Target, arsenate reductase from Kribbella: MTDHLAWAPAACTLPTAEQPLRVAEFDQLFADHLRNANRVDPQTLDLTLAAEARDTTADLTARESECCSFFAFTLTEPTDGHFHLRIGVPPTQVAVLDGLADRLPA

Starting design, a 64-residue minibinder: SKNFTAAERRQIRKYRSILKYMNEYIAWYRRKLRNGEDPKQTKKDLRDLYANRRKIRRKLKAAL

Modelled complex:
């Protein structure tokens, strides 16, 4: 079990040397634009992001899905200056979602 | 004194964050190598991590 690297488990195909860049992309997105996080259940995390981040989020999550196909990313249309990113995982990947949630800014 | 725009500050933060994670990955893969875990692939991963870290260090230095 790779506890400080739980974000990028063995099931993901992203080359190892690229993983720090991807993690940093998500961290910067969340630091700059995350407004709220709600753990709906163990397999589902709902994030509220500033509307200006929608195109960046769509691009980043699309690239993440290509290498880590177990993620289910759903983006809503922006309303009142915000949109939602819903992140789902199968039961076997709950630890990955835990790691992602632990990395969110307070 | 040097004044950075908001965009420049975001880019500097990004490079510093990448370097933080690269150092964590390098430490983890060095441990794998010491433990004999998948040595051929681990050596390759470390080479690639070091090469990417050098590139990011250069970008950060140029941005400062």
């Amino acid at each position: 079990m790779t506890d400080h690297l739980a974000w990028a488990p063995a099931a993901c195909t992203l080359p190892t040397a690229e993983q720090p860049l991807r993690v940093a992309e998500f961290d910067q997105l969340f630091a700059d634009h995350l407004r709220n996080a709600n753990r709906v259940d163990p397999q589902t995390l709902d994030l509220t992001l500033a509307a200006e981040a929608r195109d960046t989020t769509a691009d980043l999550t699309a690239r993440e899905s290509e290498c880590c196909s177990f993620f289910a990313f759903t983006l809503t249309e922006p309303t009142d200056g915000h949109f939602h990113l819903r992140i789902g995982v199968p039961p076997t990947q709950v630890a990955v979602l835990d790691g992602l949630a632990d990395r969110l800014p307070a | 004194s040097k004044n950075f725009t908001a965009a420049e500050r975001r880019q500097i933060r990004k490079y510093r964050s990448i370097l933080k994670y690269m150092n964590e990955y390098i430490a983890w893969y060095r441990r794998k190598l010491r433990n004999g875990e998948d040595p051929k692939q681990t050596k390759k991963d470390l080479r690639d991590l070091y090469a990417n870290r050098r590139k990011i260090r250069r970008k950060l230095k140029a941005a400062l």

The site was a largely helical surface of the target, running from T16 to D32 and taking in the N-terminal residues and R103. In the binder's first helix, I18, Y21, M22 and Y25 covered a nonpolar patch formed by target P20, L21, V23 and A24. Binder Y21 also hydrogen-bonded to target D27 and R103, and binder Y25 to target Q19. On one side, binder R10 and R13 reached target Q28 and D32; on the other, binder E24 and W28 met the N-terminal residues and binder Y29 met target T16. From the binder's second helix, D45, L49 and N52 gathered around target T16 and A17.

All structures and outcomes described here were computed, so the labels reflect predictions about the interface and not measured affinities. Each round made one replacement in the incumbent, the best design up to that point, and was judged against it.

Round 1 changed Y to L at position 25, where the tyrosine lay against target L5, Q19 and P20 and hydrogen-bonded to Q19. Predicted affinity decreased sharply, and the starting design remained the incumbent. The variant could not be placed reliably on the target, leaving no new contacts to interpret. Leucine lacks both the ring and the hydroxyl, and either loss may have mattered.

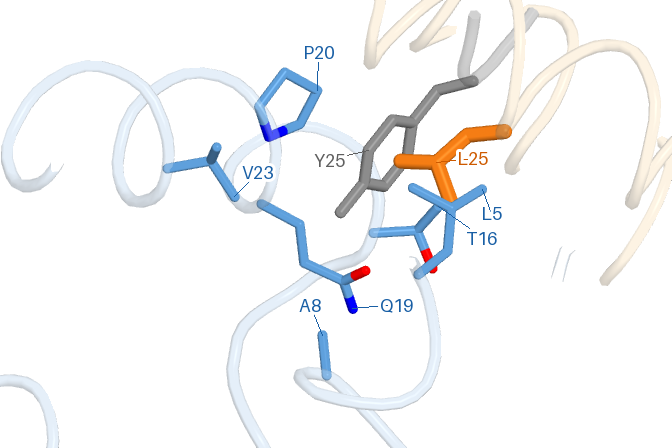
Y to L at binder position 25, with the old side chain in gray, the new one in orange and target residues, including L5, Q19 and P20, in blue. Only one of the repeated predictions is pictured each time, with dashes for its possible hydrogen bonds; the discussion ignores those that don't recur across predictions.

In round 2, R to K at position 10 altered a residue that made a backbone hydrogen bond with target Q28. The replacement was predicted to be neutral and was not kept. Lysine preserved that bond, rested against Q28 and formed a salt bridge with target D32, while binder Y25 gained contact with target A6. Charge pairs at an interface's edge compete with water, which may explain why the additions counted for little.

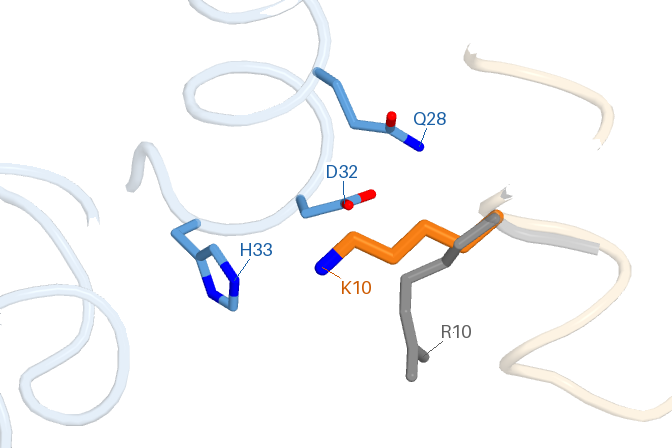
R to K at binder position 10, beside target Q28, D32 and H33.

Round 3 tested E to A at position 24, where the glutamate leaned on target H4. The modelled interface improved, and the variant became the incumbent. Alanine made no persistent contact with the target, so the benefit probably came from removing something unfavorable. One candidate was the glutamate's negative charge, held near the acidic D3 of the target; alanine's preference for helices might also have contributed.

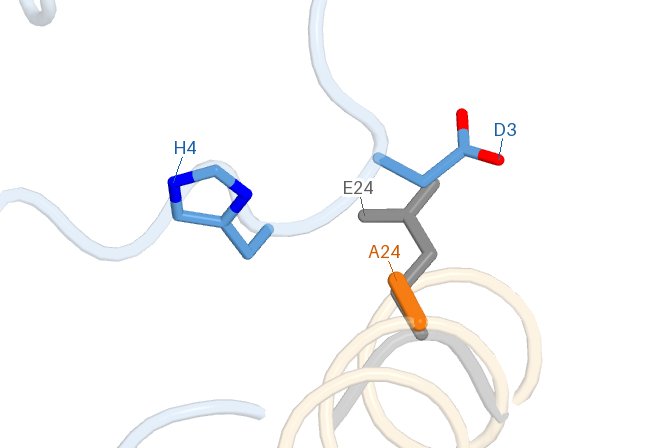
E to A at binder position 24, with target D3 and H4.

Round 4 made the replacement Y to S at position 25. In the incumbent, this tyrosine contacted target Q19 and P20 and retained its hydrogen bond to Q19. The variant was predicted to bind far more weakly and was discarded. Serine touched and hydrogen-bonded to target H4 instead, and binder D45 gained a hydrogen bond to target T16. Together with the leucine result, this suggested that neither an aliphatic group nor a short hydroxyl-bearing one could match tyrosine's fit over Q19 and P20.

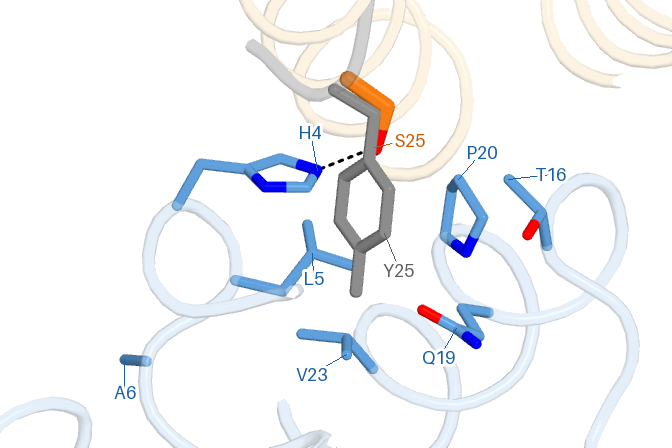
Y to S at binder position 25, among target residues including H4, T16, Q19 and P20.

Round 5 examined R to Q at position 10, again replacing the arginine joined to target Q28 by a backbone hydrogen bond. Predicted affinity was essentially unchanged, and the arginine stayed. Glutamine hydrogen-bonded to target D32 instead. With arginine, lysine and glutamine performing alike, the position appeared to accept long polar side chains whether charged or not.

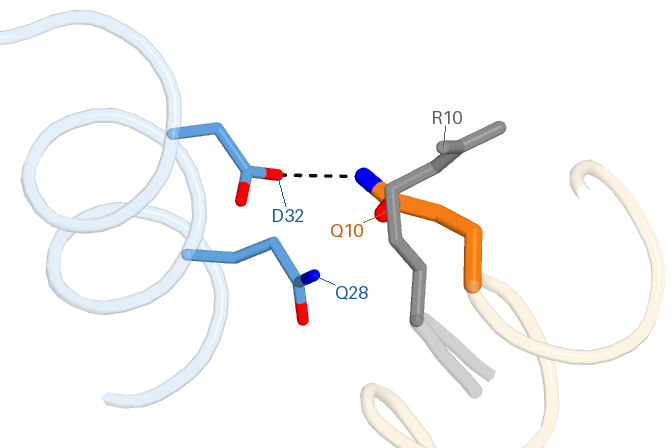
R to Q at binder position 10, near target Q28 and D32.

In round 6, the replacement was S to T at position 17, where serine only grazed target A24 and D27. The modelled interface neither improved nor deteriorated, so the incumbent stood. Threonine settled against target A24, and binder Y25 picked up target T16. A single added methyl group presumably buried too little surface to make a difference.

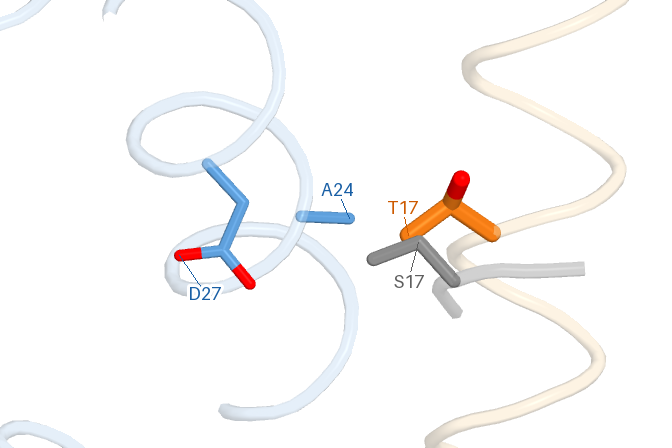
S to T at binder position 17, opposite target A24 and D27.

Round 7 introduced A to H at position 24, where the binder's alanine had no lasting partner on the target. This was predicted to be neutral, and alanine was retained. Histidine merely brushed target L5. Since a larger, mostly uncharged residue did as well as alanine, the earlier gain seemed to owe more to losing glutamate than to small size.

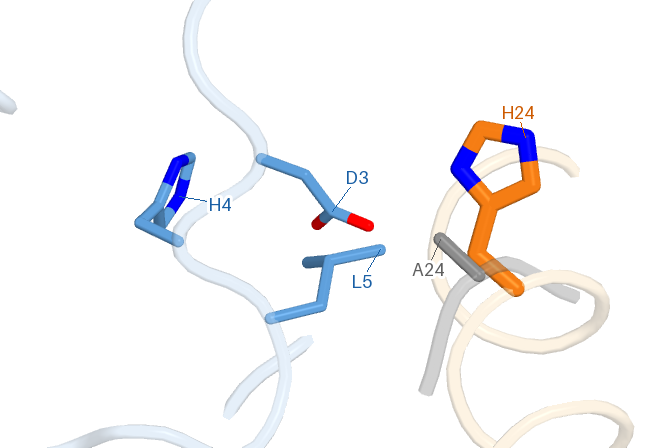
A to H at binder position 24, alongside target D3, H4 and L5.

Round 8 changed S to L at position 17, replacing the serine that lay just within reach of target A24 and D27. Predicted affinity increased, and the leucine was carried forward with the alanine at position 24. It sat against target A24; elsewhere, binder K14 gained a salt bridge with target E25, and binder Y25 reached target T16. Threonine had produced the same A24 and T16 contacts without benefit, so leucine's larger nonpolar surface, its stronger helix preference or the new salt bridge may have made the difference.

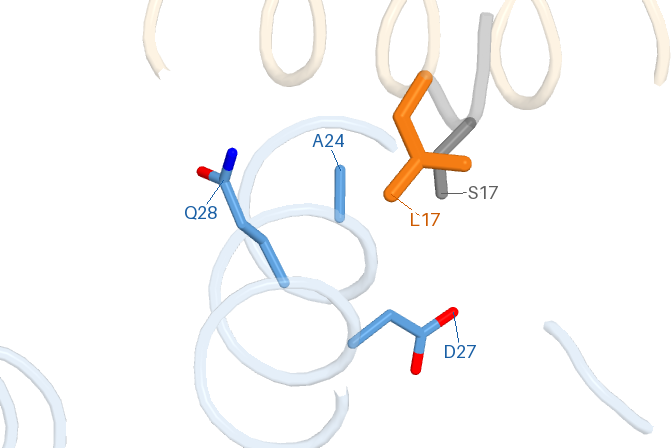
S to L at binder position 17, with target A24, D27 and Q28.

Round 9 tried A to Q at position 24, where the alanine now made glancing contact with target L5. The variant was predicted to bind about as tightly as the incumbent and was set aside. Glutamine lay against target H4, as the original glutamate had. That a similarly shaped amide carried no penalty supported the inference that negative charge had been the liability.

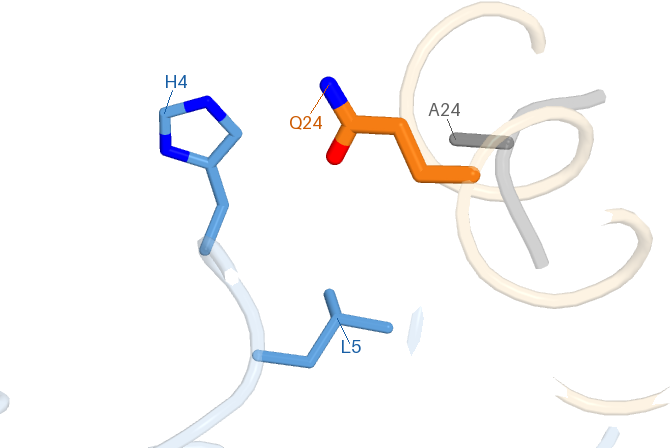
A to Q at binder position 24, next to target H4 and L5.

Round 10 fell in the second helix, with L to P at position 49, where leucine rested on target A17. The modelled interface deteriorated severely, and the incumbent was unchanged. No dependable arrangement of the complex emerged. Proline lacks the backbone amide hydrogen that a helix relies on, so it may have distorted this segment in addition to removing the leucine contact.

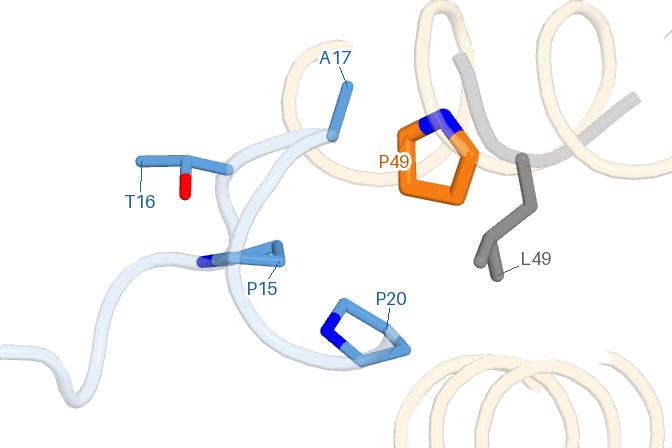
L to P at binder position 49, near target P15, T16, A17 and P20.

In round 11, L to Y at position 49 replaced the same leucine over target A17. The replacement was predicted to be strongly deleterious and was rejected. Once more the binder's placement was too uncertain to assign contacts. Tyrosine is compatible with a helix, so a likelier explanation here was that its bulky, polar-tipped ring did not fit the space that leucine occupied.

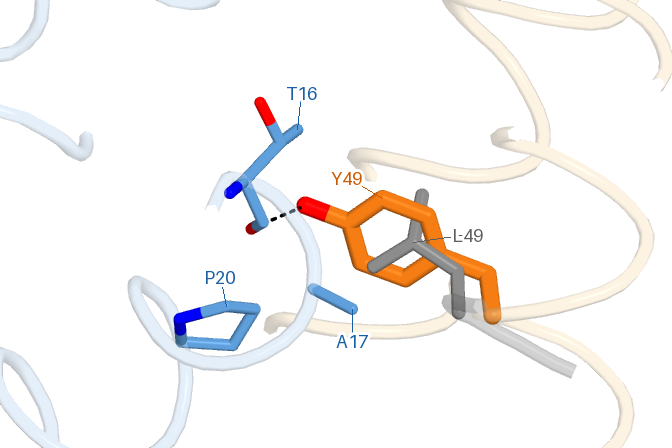
L to Y at binder position 49, facing target T16, A17 and P20.

Round 12 tested D to T at position 45, where aspartate abutted target T16. Predicted affinity held steady, and the replacement was not adopted. Threonine met the same target residue, suggesting that this contact did not depend on a negative charge and could be supplied by another small side chain.

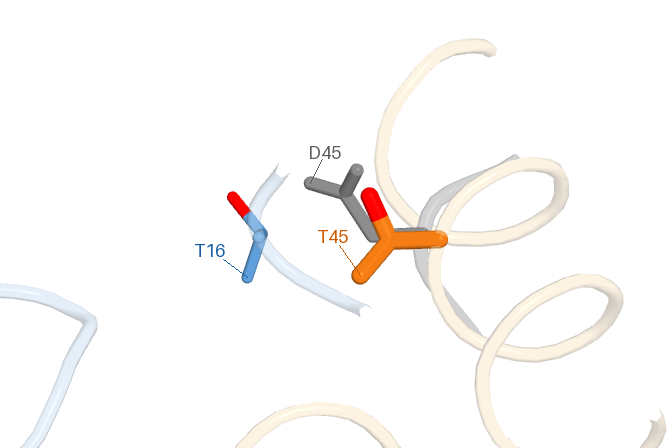
D to T at binder position 45, beside target T16.

Round 13 made the replacement K to L at position 14. The lysine ran alongside target E25 and Q28 and formed a salt bridge with E25. The variant was predicted to bind more tightly and took over as the incumbent. Leucine gave up the salt bridge but kept contact with both residues and added target A24. It probably extended the nonpolar cover that binder L17 and I18 gave that alanine, which appeared to be worth more than a charge pair made by a flexible side chain.

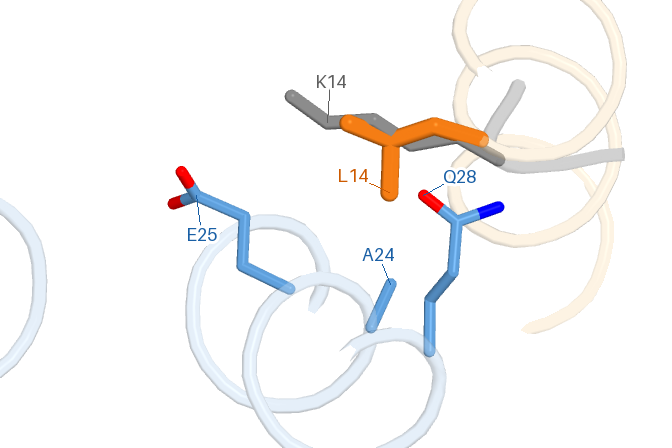
K to L at binder position 14, with target A24, E25 and Q28.

In round 14, R to L at position 13 replaced the arginine that formed a salt bridge with target D32. The change was expected to leave affinity much as it was, and arginine was kept. Leucine only skimmed target Q28. Losing the salt bridge cost nothing evident, even with little gained in exchange, which suggested that this peripheral pair contributed little.

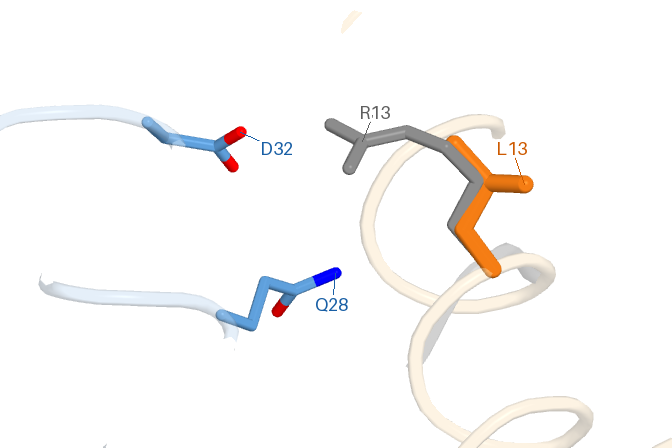
R to L at binder position 13, near target Q28 and D32.

Round 15 examined I to M at position 56, where isoleucine had marginal contact with target L21. The modelled interface was about as good as before, and the incumbent stayed. Methionine engaged L21 no more closely. The position probably lay too far out for a longer, more flexible side chain to bury useful surface.

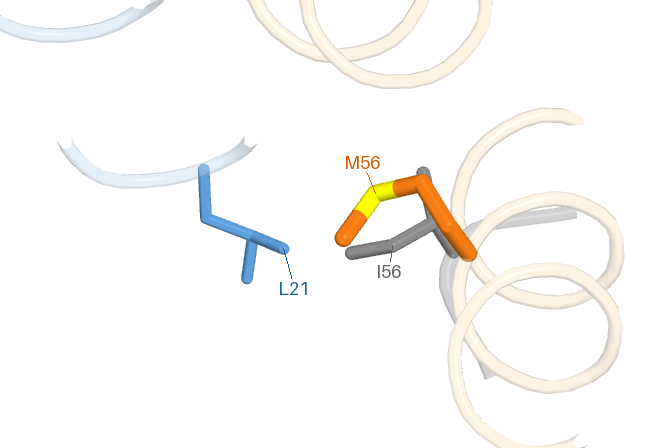
I to M at binder position 56, opposite target L21.

Round 16 changed L to Q at position 14, where leucine spanned target A24, E25 and Q28. Predicted affinity decreased, so the leucine remained. Glutamine stayed against Q28 and made a backbone hydrogen bond with it, but lost the other target residues. Both lysine and glutamine had thus missed target A24 and ranked below leucine, consistent with a preference for nonpolar contact there.

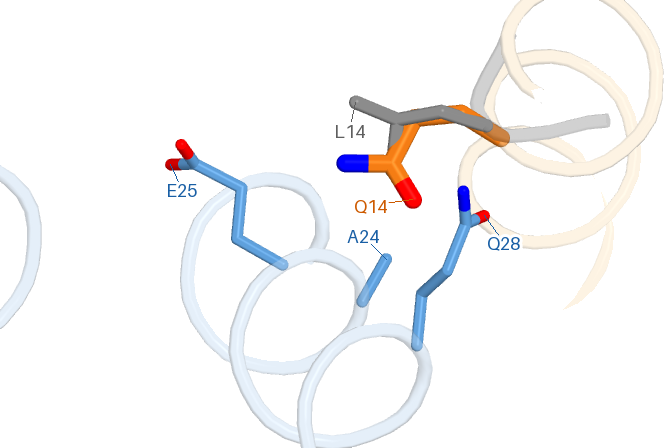
L to Q at binder position 14, alongside target A24, E25 and Q28.

Round 17 introduced D to A at position 48, where aspartate made only light contact with target A17. The replacement was predicted to be neutral and was not carried forward. Alanine's contact with A17 was equally faint. Unlike at binder position 24, removing an acid brought no benefit, perhaps because this one lay at the fringe with nothing to repel it.

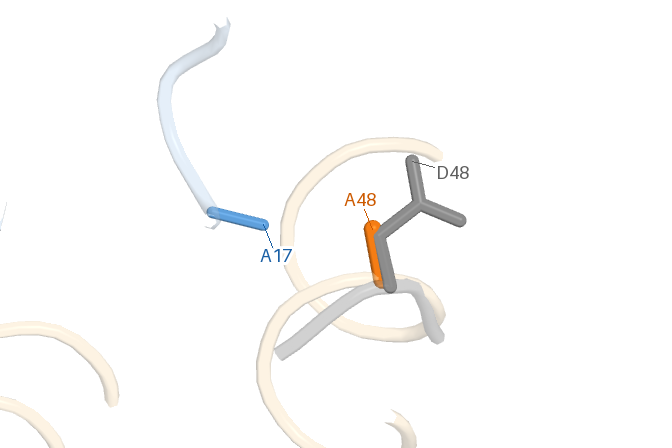
D to A at binder position 48, next to target A17.

In round 18, the replacement was L to T at position 49, whose leucine still bore on target A17. The variant was predicted to bind more weakly and was dropped, although the loss was smaller than with proline or tyrosine. Threonine scarcely reached A17. Being shorter, more polar and less suited to a helix, it probably left the space underfilled.

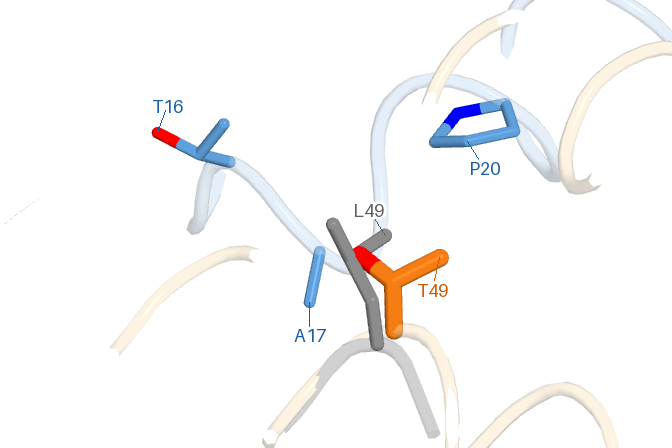
L to T at binder position 49, with target T16, A17 and P20.

Round 19 tested L to F at position 17, where leucine covered target A24. The replacement was expected to reduce affinity greatly, and leucine was retained. Despite its size, phenylalanine hardly met target A24. That weakened contact alone did not explain so large a loss, though the rigid ring may have been unable to settle between the two helices.

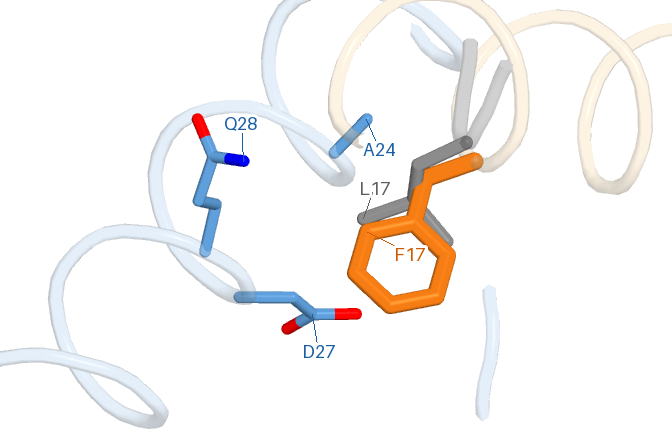
L to F at binder position 17, facing target A24, D27 and Q28.

The best design overall was the incumbent established in round 13: SKNFTAAERRQIRLYRLILKYMNAYIAWYRRKLRNGEDPKQTKKDLRDLYANRRKIRRKLKAAL

It combined K to L at position 14, S to L at position 17 and E to A at position 24, each predicted to be beneficial in its own round. Its interface was modelled with confidence, and it was predicted to bind far more tightly than the starting design.

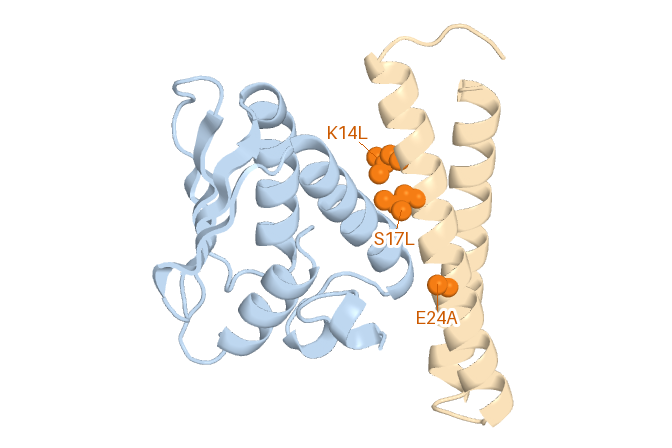
The whole final complex, with the target in pale blue, the binder in pale orange and the side chains that differ from the start (L14, L17 and A24) as orange spheres.

Taken together, the predictions favored a binder that covered the target's helical surface from T16 to Q28 with well-fitted nonpolar and aromatic side chains. They called for tyrosine at binder position 25, lying over target T16, Q19 and P20 and hydrogen-bonding to Q19, and for leucine at position 49 against target A17. Leucine was also the best residue tried at positions 14 and 17, around target A24. Binder I18, Y21 and M22 covered the central patch, with Y21 hydrogen-bonded to target D27, while binder W28, Y29 and N52 engaged its surroundings. These were never varied, so their importance was inferred from contacts alone.

At binder position 24, the predictions favored an uncharged residue, with alanine, histidine and glutamine about equal. Positions 10, 13, 45, 48 and 56 tolerated the replacements tried, and extra polar contacts at the edge brought no modelled gain. The choices to avoid were glutamate at position 24, lysine or glutamine at position 14, leucine or serine in place of the tyrosine at position 25, and proline or threonine at position 49. Added bulk had limits too: aromatic rings in place of the leucines at positions 17 and 49 were predicted to be strongly deleterious.